Mutating a minibinder against oligoribonuclease

The target is oligoribonuclease from Actinomycetota.

Target sequence: MTAVLPHLIWIDCEMTGLDLTTDALVEIAVLVTDSDLNVIGDGVDVVIHATQGELDSMNDFVREMHTSSGLITEIPNGISMSAAEEQILTYLQSAGTEPGKSPLAGNSVSVDRNFIARDMLKLNEYLHYRTIDVSSIKELARRWYPKTYFAAPAKTGNHRALGDIRDSIAELAYYRQALFIDSGREQVK

Starting binder: RDYYRFIVDKYFPSPTTERREQMDRLTAAFERAVDVGLQDQLADFAVHALKFIPPENRAEAIAVLEQLARKYGAEEFLYQLQFIR

All structures here were computed, and every verdict on binding is a prediction drawn from them rather than a measurement.

1. The first candidate carried Asp44→Gln and Gln80→Trp. Asp44, in binder helix 3, formed a salt bridge with target Lys138 and hydrogen bonds with Tyr149; Gln80, in helix 5, hydrogen-bonded to target Arg142. The result was a far poorer predicted binder, so the starting design remained the reference. Trp80 lay against target Arg142, Pro146 and Phe150, but neutral Gln44 only grazed its partners, suggesting that packing could not replace the polar bonds.

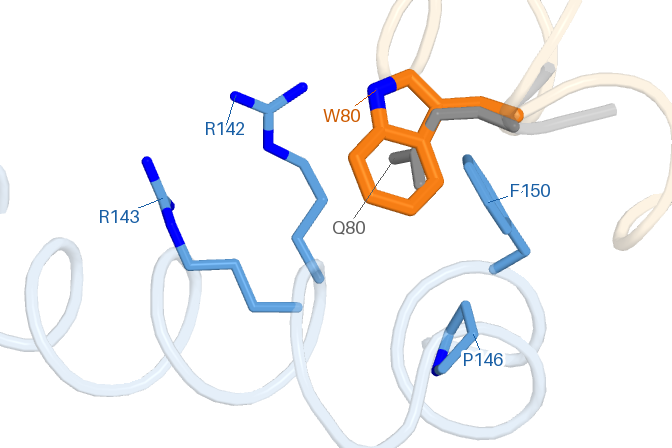
Gln80→Trp near target Arg142, Pro146 and Phe150, with the old side chain gray, the new one orange and target residues blue. These views use one predicted model apiece and draw its polar contacts as dashes; the text counts only contacts that most of the models share.

2. Val36→Ile changed a helix 2 contact with target Phe61, while Glu76→Lys replaced a helix 5 salt bridge partner of target Arg142. This candidate was a poorer predicted binder. Ile36 still met Phe61, but Lys76 found no stable partner, and binder Ala43 and Gln80 each lost a hydrogen bond. Reversing the charge near an arginine was the likelier cause.

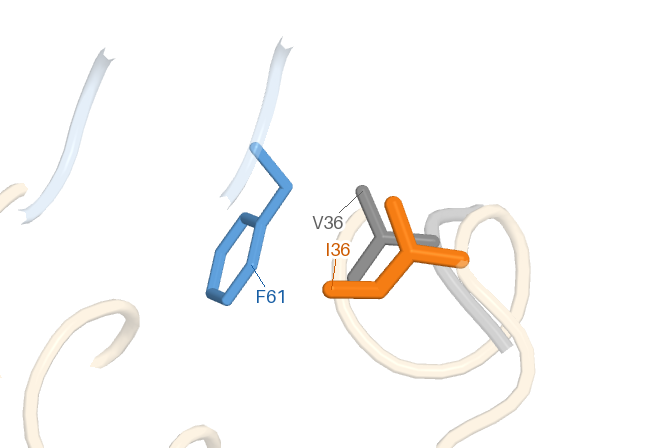
Val36→Ile beside target Phe61.

3. Ile7→Leu, Phe83→Tyr and Ile84→Leu altered residues resting on target Phe61, Pro146 and Phe150, respectively. The candidate was neither a better nor a poorer predicted binder and was not kept. All three contacts survived and Tyr83 also reached Phe150, although binder Arg32 lost its salt bridge to target Glu64. These nonpolar surfaces seemed to tolerate similar side chains.

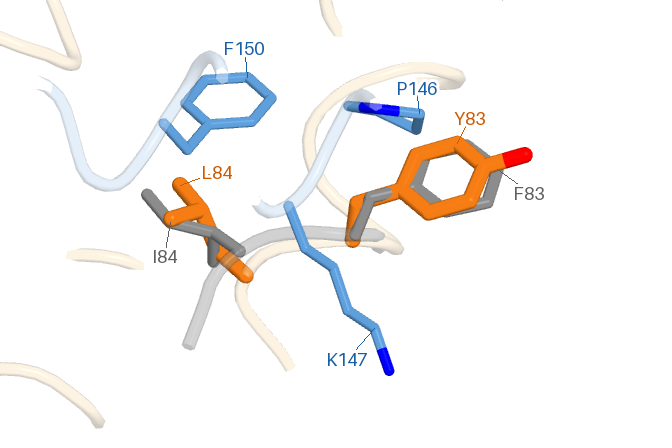
Phe83→Tyr and Ile84→Leu near target Pro146, Lys147 and Phe150.

4. Lys51→Val was paired with Glu76→Asp. Lys51, in helix 3, hydrogen-bonded to the backbone of target Ala152 and lay along Pro153 and Ala154; Glu76 paired with target Arg142. A poorer predicted binder resulted. Val51, unable to donate a side-chain hydrogen bond, touched only Ala154, and Asp76 was apparently too short to reach Arg142. Either loss could have been responsible.

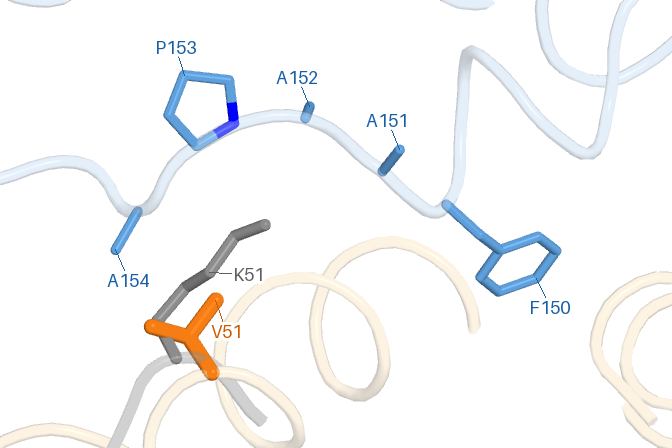
Lys51→Val beside target Ala152, Pro153 and Ala154.

5. Next came Arg1→Ile, Gln80→Leu and Phe83→Tyr. The binder's terminal Arg1 formed salt bridges with target Asp12 and Asp112, Gln80 bonded to target Arg142, and Phe83 rested on Pro146. This was a comparable predicted binder, and the reference stood. Ile1 lay against target Leu18 and Val111, Leu80 against Phe150 and Tyr83 against Pro146. Nonpolar contact may have offset the lost polar bonds, or those bonds contributed little.

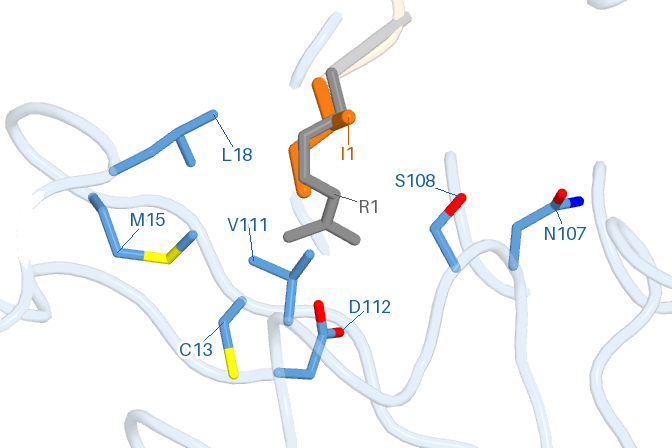
Arg1→Ile near target Asp12, Leu18, Val111 and Asp112.

6. This candidate combined Arg5→Leu and Ala43→Asp. Arg5, in helix 1, paired with target Asp164 and Asp167 and bonded to the Gly157 backbone; Ala43, in helix 3, touched target Tyr149. Predicted binding was essentially unchanged, and neither mutation was retained. Leu5 touched only target Lys155, while Asp43 formed a salt bridge with target Arg142, which lost its contacts with binder Glu76 and Gln80. Gains and losses may have cancelled.

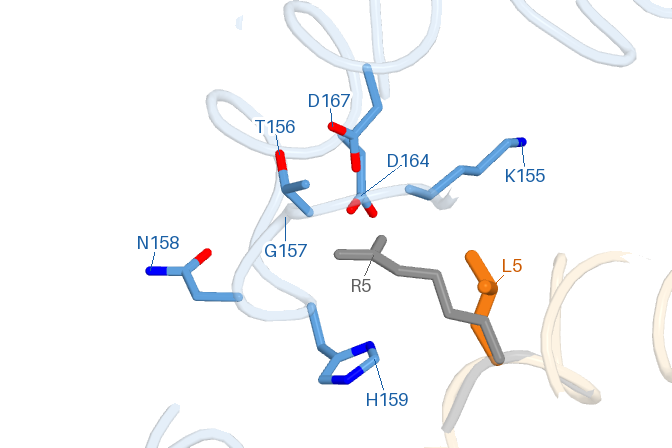
Arg5→Leu near target Lys155, Gly157, Asp164 and Asp167.

7. Lys10→Leu replaced a helix 1 salt bridge partner of target Glu64, and Ala43→Lys changed the small residue against target Tyr149. Together they gave a much poorer predicted binder. The complex could not be modelled reliably, so contacts offered no explanation. Losing one charge pair while adding a positive charge near target Arg142 was a plausible cause.

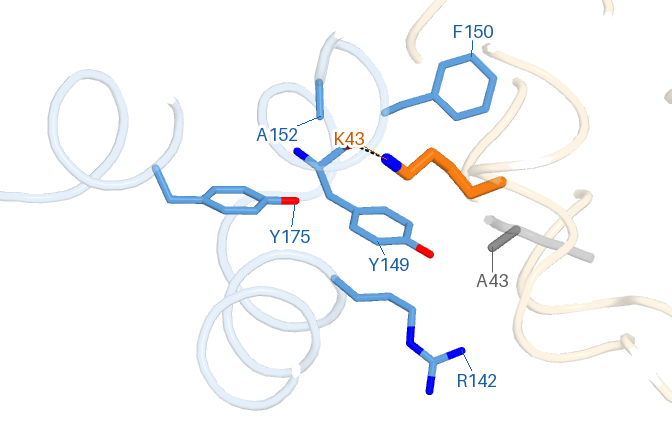
Ala43→Lys near target Arg142, Tyr149 and Phe150.

8. Asp9→Glu and Lys51→Arg both preserved charge. Asp9 hydrogen-bonded to target His159 and lay against it, while Lys51 followed the target loop from Ala152 to Ala154. The pair made a poorer predicted binder. Glu9 kept only the hydrogen bond, and Arg51 added a bond to the target Ala151 backbone but left Pro153. The longer side chains perhaps fitted less snugly.

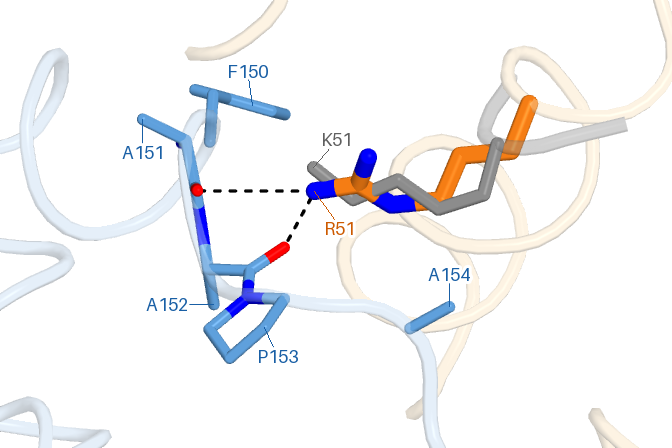
Lys51→Arg along the target stretch from Ala151 to Ala154.

9. Asp44→Met, Lys51→Phe and Phe83→Trp replaced the residues contacting target Lys138 and Tyr149, the Ala152 loop, and Pro146, respectively. The candidate was a far poorer predicted binder. Trp83 spread across target Pro146, Lys147 and Phe150, but Met44 and Phe51 made only nonpolar contacts, and binder Arg5 and Ala43 lost hydrogen bonds too. The missing polar bonds probably outweighed the added packing.

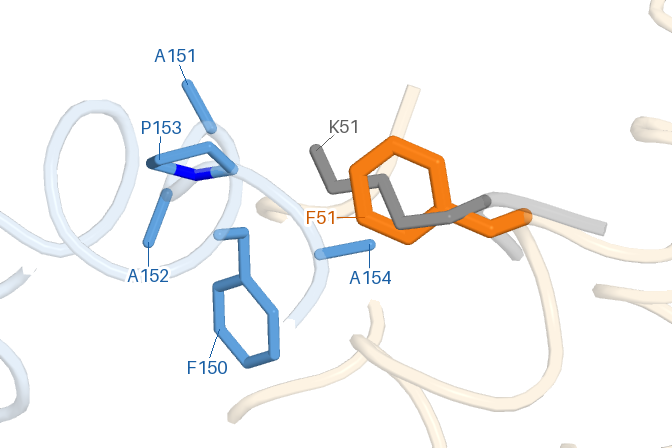
Lys51→Phe beside target Ala152, Pro153 and Ala154.

10. Phe6→Tyr came with Asp44→Tyr and Ile84→Met. Phe6, in helix 1, sat against Phe61, Glu64, Met65 and Ser68 of a target helix; Asp44 paired with target Lys138, and Ile84 touched Phe150. The outcome was a much poorer predicted binder. Tyr6 and Tyr44 gained hydrogen bonds to target Glu64 and Glu139, respectively, and Met84 kept its contact. The Lys138 salt bridge was gone, however, and may have mattered more.

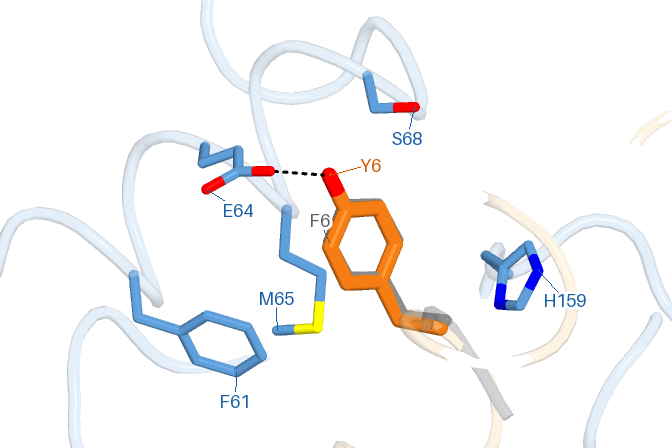
Phe6→Tyr against target Phe61, Glu64, Met65 and Ser68.

11. Arg5→Met, Ile7→Ala and Asp44→Thr altered the residues facing target Asp164 and Asp167, Phe61, and Lys138, respectively. A far poorer predicted binder emerged, with no trustworthy placement on the target. The cause could not be read from contacts, though removing charge pairs from two helices while shrinking a nonpolar side chain could have left too little to hold the binder.

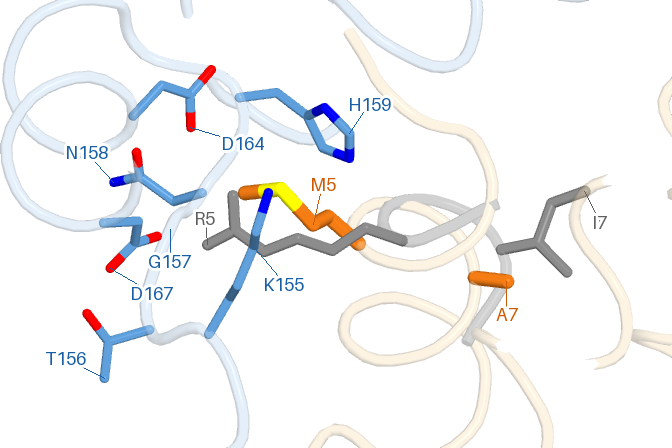
Arg5→Met and Ile7→Ala, with target Lys155, His159, Asp164 and Asp167 drawn.

12. Tyr3→Leu, Phe6→Tyr and Lys10→Gly all lay in helix 1. Tyr3 and Phe6 covered target Phe61 and Met65, and Lys10 paired with target Glu64. This was a much poorer predicted binder. Leu3 and Tyr6 kept their neighbors, and Tyr6 bonded to Glu64, but Gly10 made no lasting contact. Glycine removed the salt bridge and may have loosened the helix, though the other mutations could share the blame.

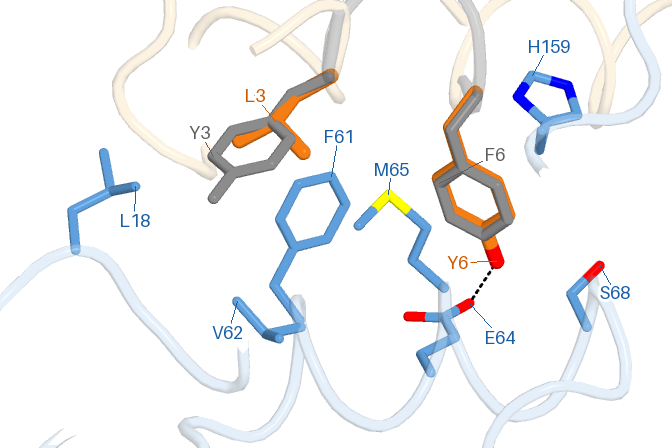
Phe6→Tyr and Tyr3→Leu near target Phe61, Glu64 and Met65.

13. Ile7→Val, Lys51→His and Gln80→Met changed contacts with target Phe61, the Ala152 loop, and Arg142 and Phe150, respectively. The candidate was a better predicted binder and became the reference, carrying all three forward. Val7 still touched Phe61, and Met80 lay on Arg142 and Phe150 without hydrogen bonds. His51 bonded to the backbone of both Ala152 and Ala154 while staying against Pro153. That combination of bonding and fit plausibly helped, although no mutation was tested alone.

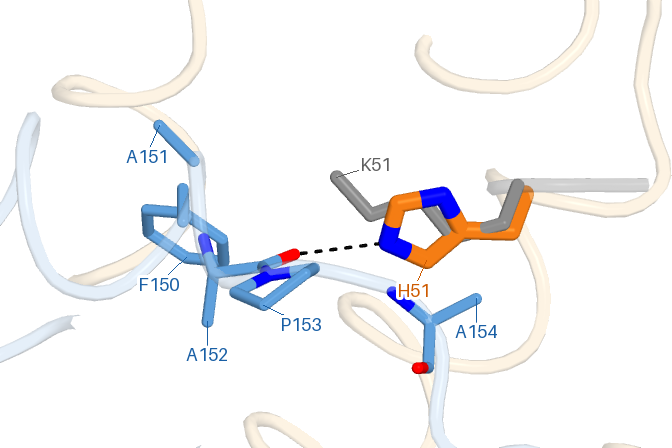
Lys51→His beside target Ala152, Pro153 and Ala154.

14. Phe6→Ala, Lys10→Leu and Phe83→Met were made on the new reference, where Phe6 lay on the target's Phe61 helix, Lys10 paired with Glu64, and Phe83 covered Pro146 and Phe150. They produced a far poorer predicted binder. Ala6 reached only target Met65, Leu10 touched Glu64 without a salt bridge, and Met83 left Phe150. Contact thinned at every site, which probably explained the decline.

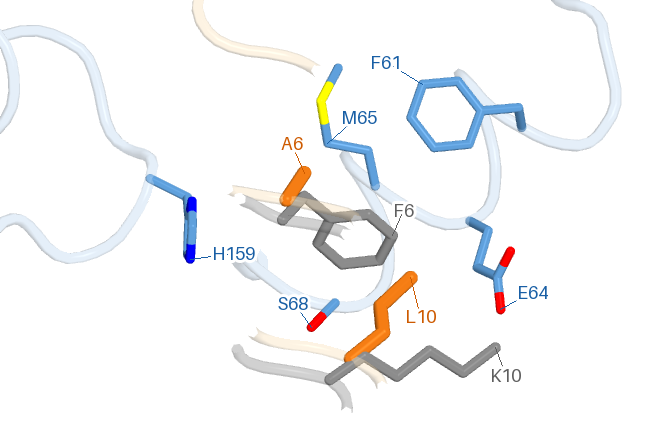
Phe6→Ala and Lys10→Leu near target Phe61, Glu64 and Met65.

15. Phe6→Arg, Glu76→Met and Met80→Ile replaced the ring against target Phe61 and two neighbors of target Arg142. The set yielded a much poorer predicted binder. Arg6 left Phe61, forming salt bridges with target Glu14 and Asp164 and hydrogen bonds with His159. Ile80 kept its contacts, but Met76 had no steady partner. The new bonds apparently could not repay the lost aromatic packing and Arg142 pairing.

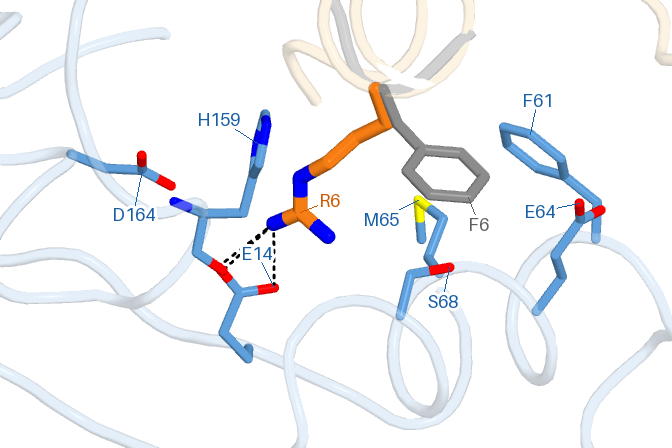
Phe6→Arg among target Glu14, Phe61, His159 and Asp164.

16. Ala43→Asp was combined with Ile84→Ala. Ala43 touched target Tyr149 and made a backbone hydrogen bond to it, while Ile84 rested on target Phe150. This proved a better predicted binder, and both mutations joined the reference. Asp43 kept the Tyr149 contacts, reached Phe150 and formed a salt bridge with target Arg142. Ala84 still touched Phe150, and binder Phe83 gained contact with target Lys147. The new charge pair probably helped, and its benefit may have been masked in candidate 6 by the loss of Arg5 or by different neighbors.

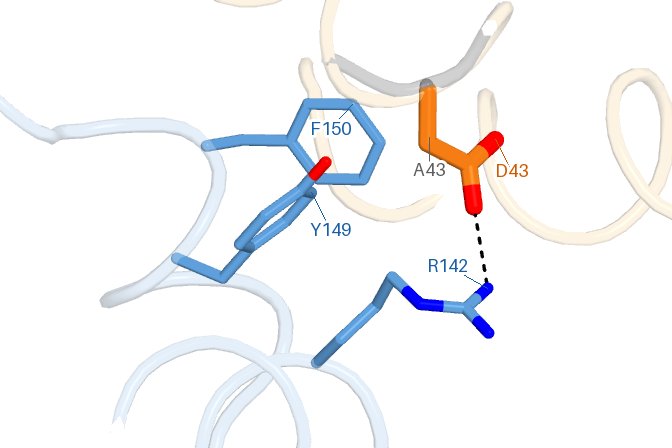
Ala43→Asp near target Arg142, Tyr149 and Phe150.

17. Phe6→Val and Asp44→Gly shrank the residues contacting the target's Phe61 helix and its Lys138 and Tyr149, respectively. Against the updated reference, this was a poorer predicted binder. Val6 touched target Phe61, Met65 and His159 but not Glu64 or Ser68, and Gly44 retained only a backbone bond to Tyr149. Binder Arg32 lost its salt bridge and Asp43 its backbone bond, so the smaller residues may have unsettled their surroundings.

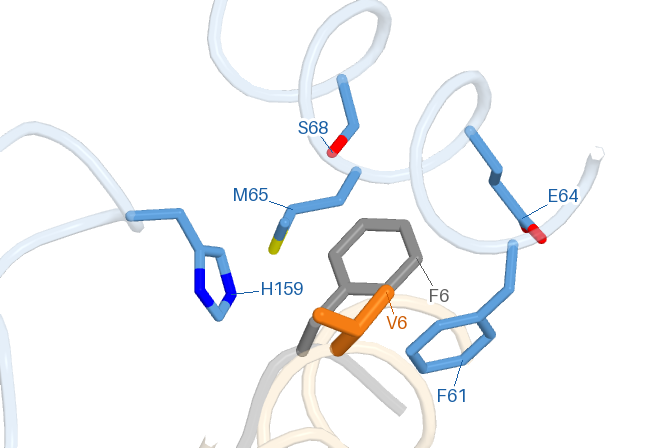
Phe6→Val near target Phe61, Met65 and His159.

18. Phe6→Met, Asp44→His and Ala84→Tyr changed the residues at the target's Phe61 helix, Lys138 and Tyr149, and Phe150, respectively. The candidate was a far poorer predicted binder. Met6 lost target Ser68, and His44 kept the Tyr149 hydrogen bonds but merely touched Lys138, suggesting that hydrogen bonding could not substitute for charge. Tyr84 stayed on Phe150, but its bulk may have cost binder Phe83 its contact with target Lys147.

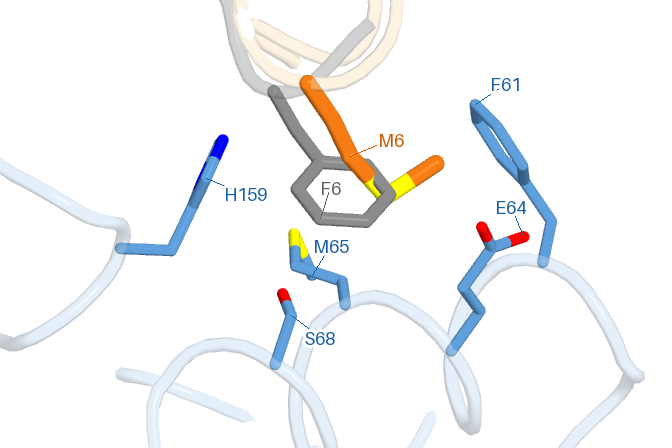
Phe6→Met against target Phe61, Glu64 and Met65.

The best design was candidate 16, carrying Ile7→Val, Ala43→Asp, Lys51→His, Gln80→Met and Ile84→Ala. It was a far better predicted binder than the starting design, and its interface was modelled with confidence.

Final binder: RDYYRFVVDKYFPSPTTERREQMDRLTAAFERAVDVGLQDQLDDFAVHALHFIPPENRAEAIAVLEQLARKYGAEEFLYMLQFAR

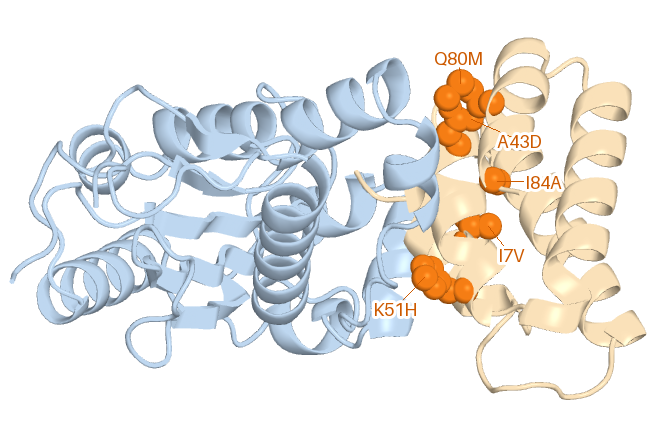
The final complex, with the target pale blue, the binder pale orange and side chains that differ from the start as orange spheres.

Because mutations always came in groups, the preferences at single positions are inferences. On binder helix 1, the predictions favor Phe6 against the target's Phe61 and Met65, flanked by Tyr3 and a modest nonpolar residue at 7, with Lys10 pairing with target Glu64. On helix 3, they favor aspartates at 43 and 44, facing target Arg142 and Lys138, and a histidine at 51 that both fits the target's Ala152 loop and bonds to its backbone. On helix 5, they favor nonpolar cover for target Pro146 and Phe150 from Met80 and Phe83, with alanine sufficient at 84.

The predictions argue against replacing binder Phe6, Lys10 or Asp44, since every candidate that did so fared worse. The same held for Glu76, although it no longer contacted the target in the final model. Binder Arg1 and Arg5 met acidic target residues but could each be replaced, alongside other mutations, at no net predicted cost. Above all, the predictions discourage trading the salt bridges to target Lys138 and Glu64 for extra bulk or neutral hydrogen bonds.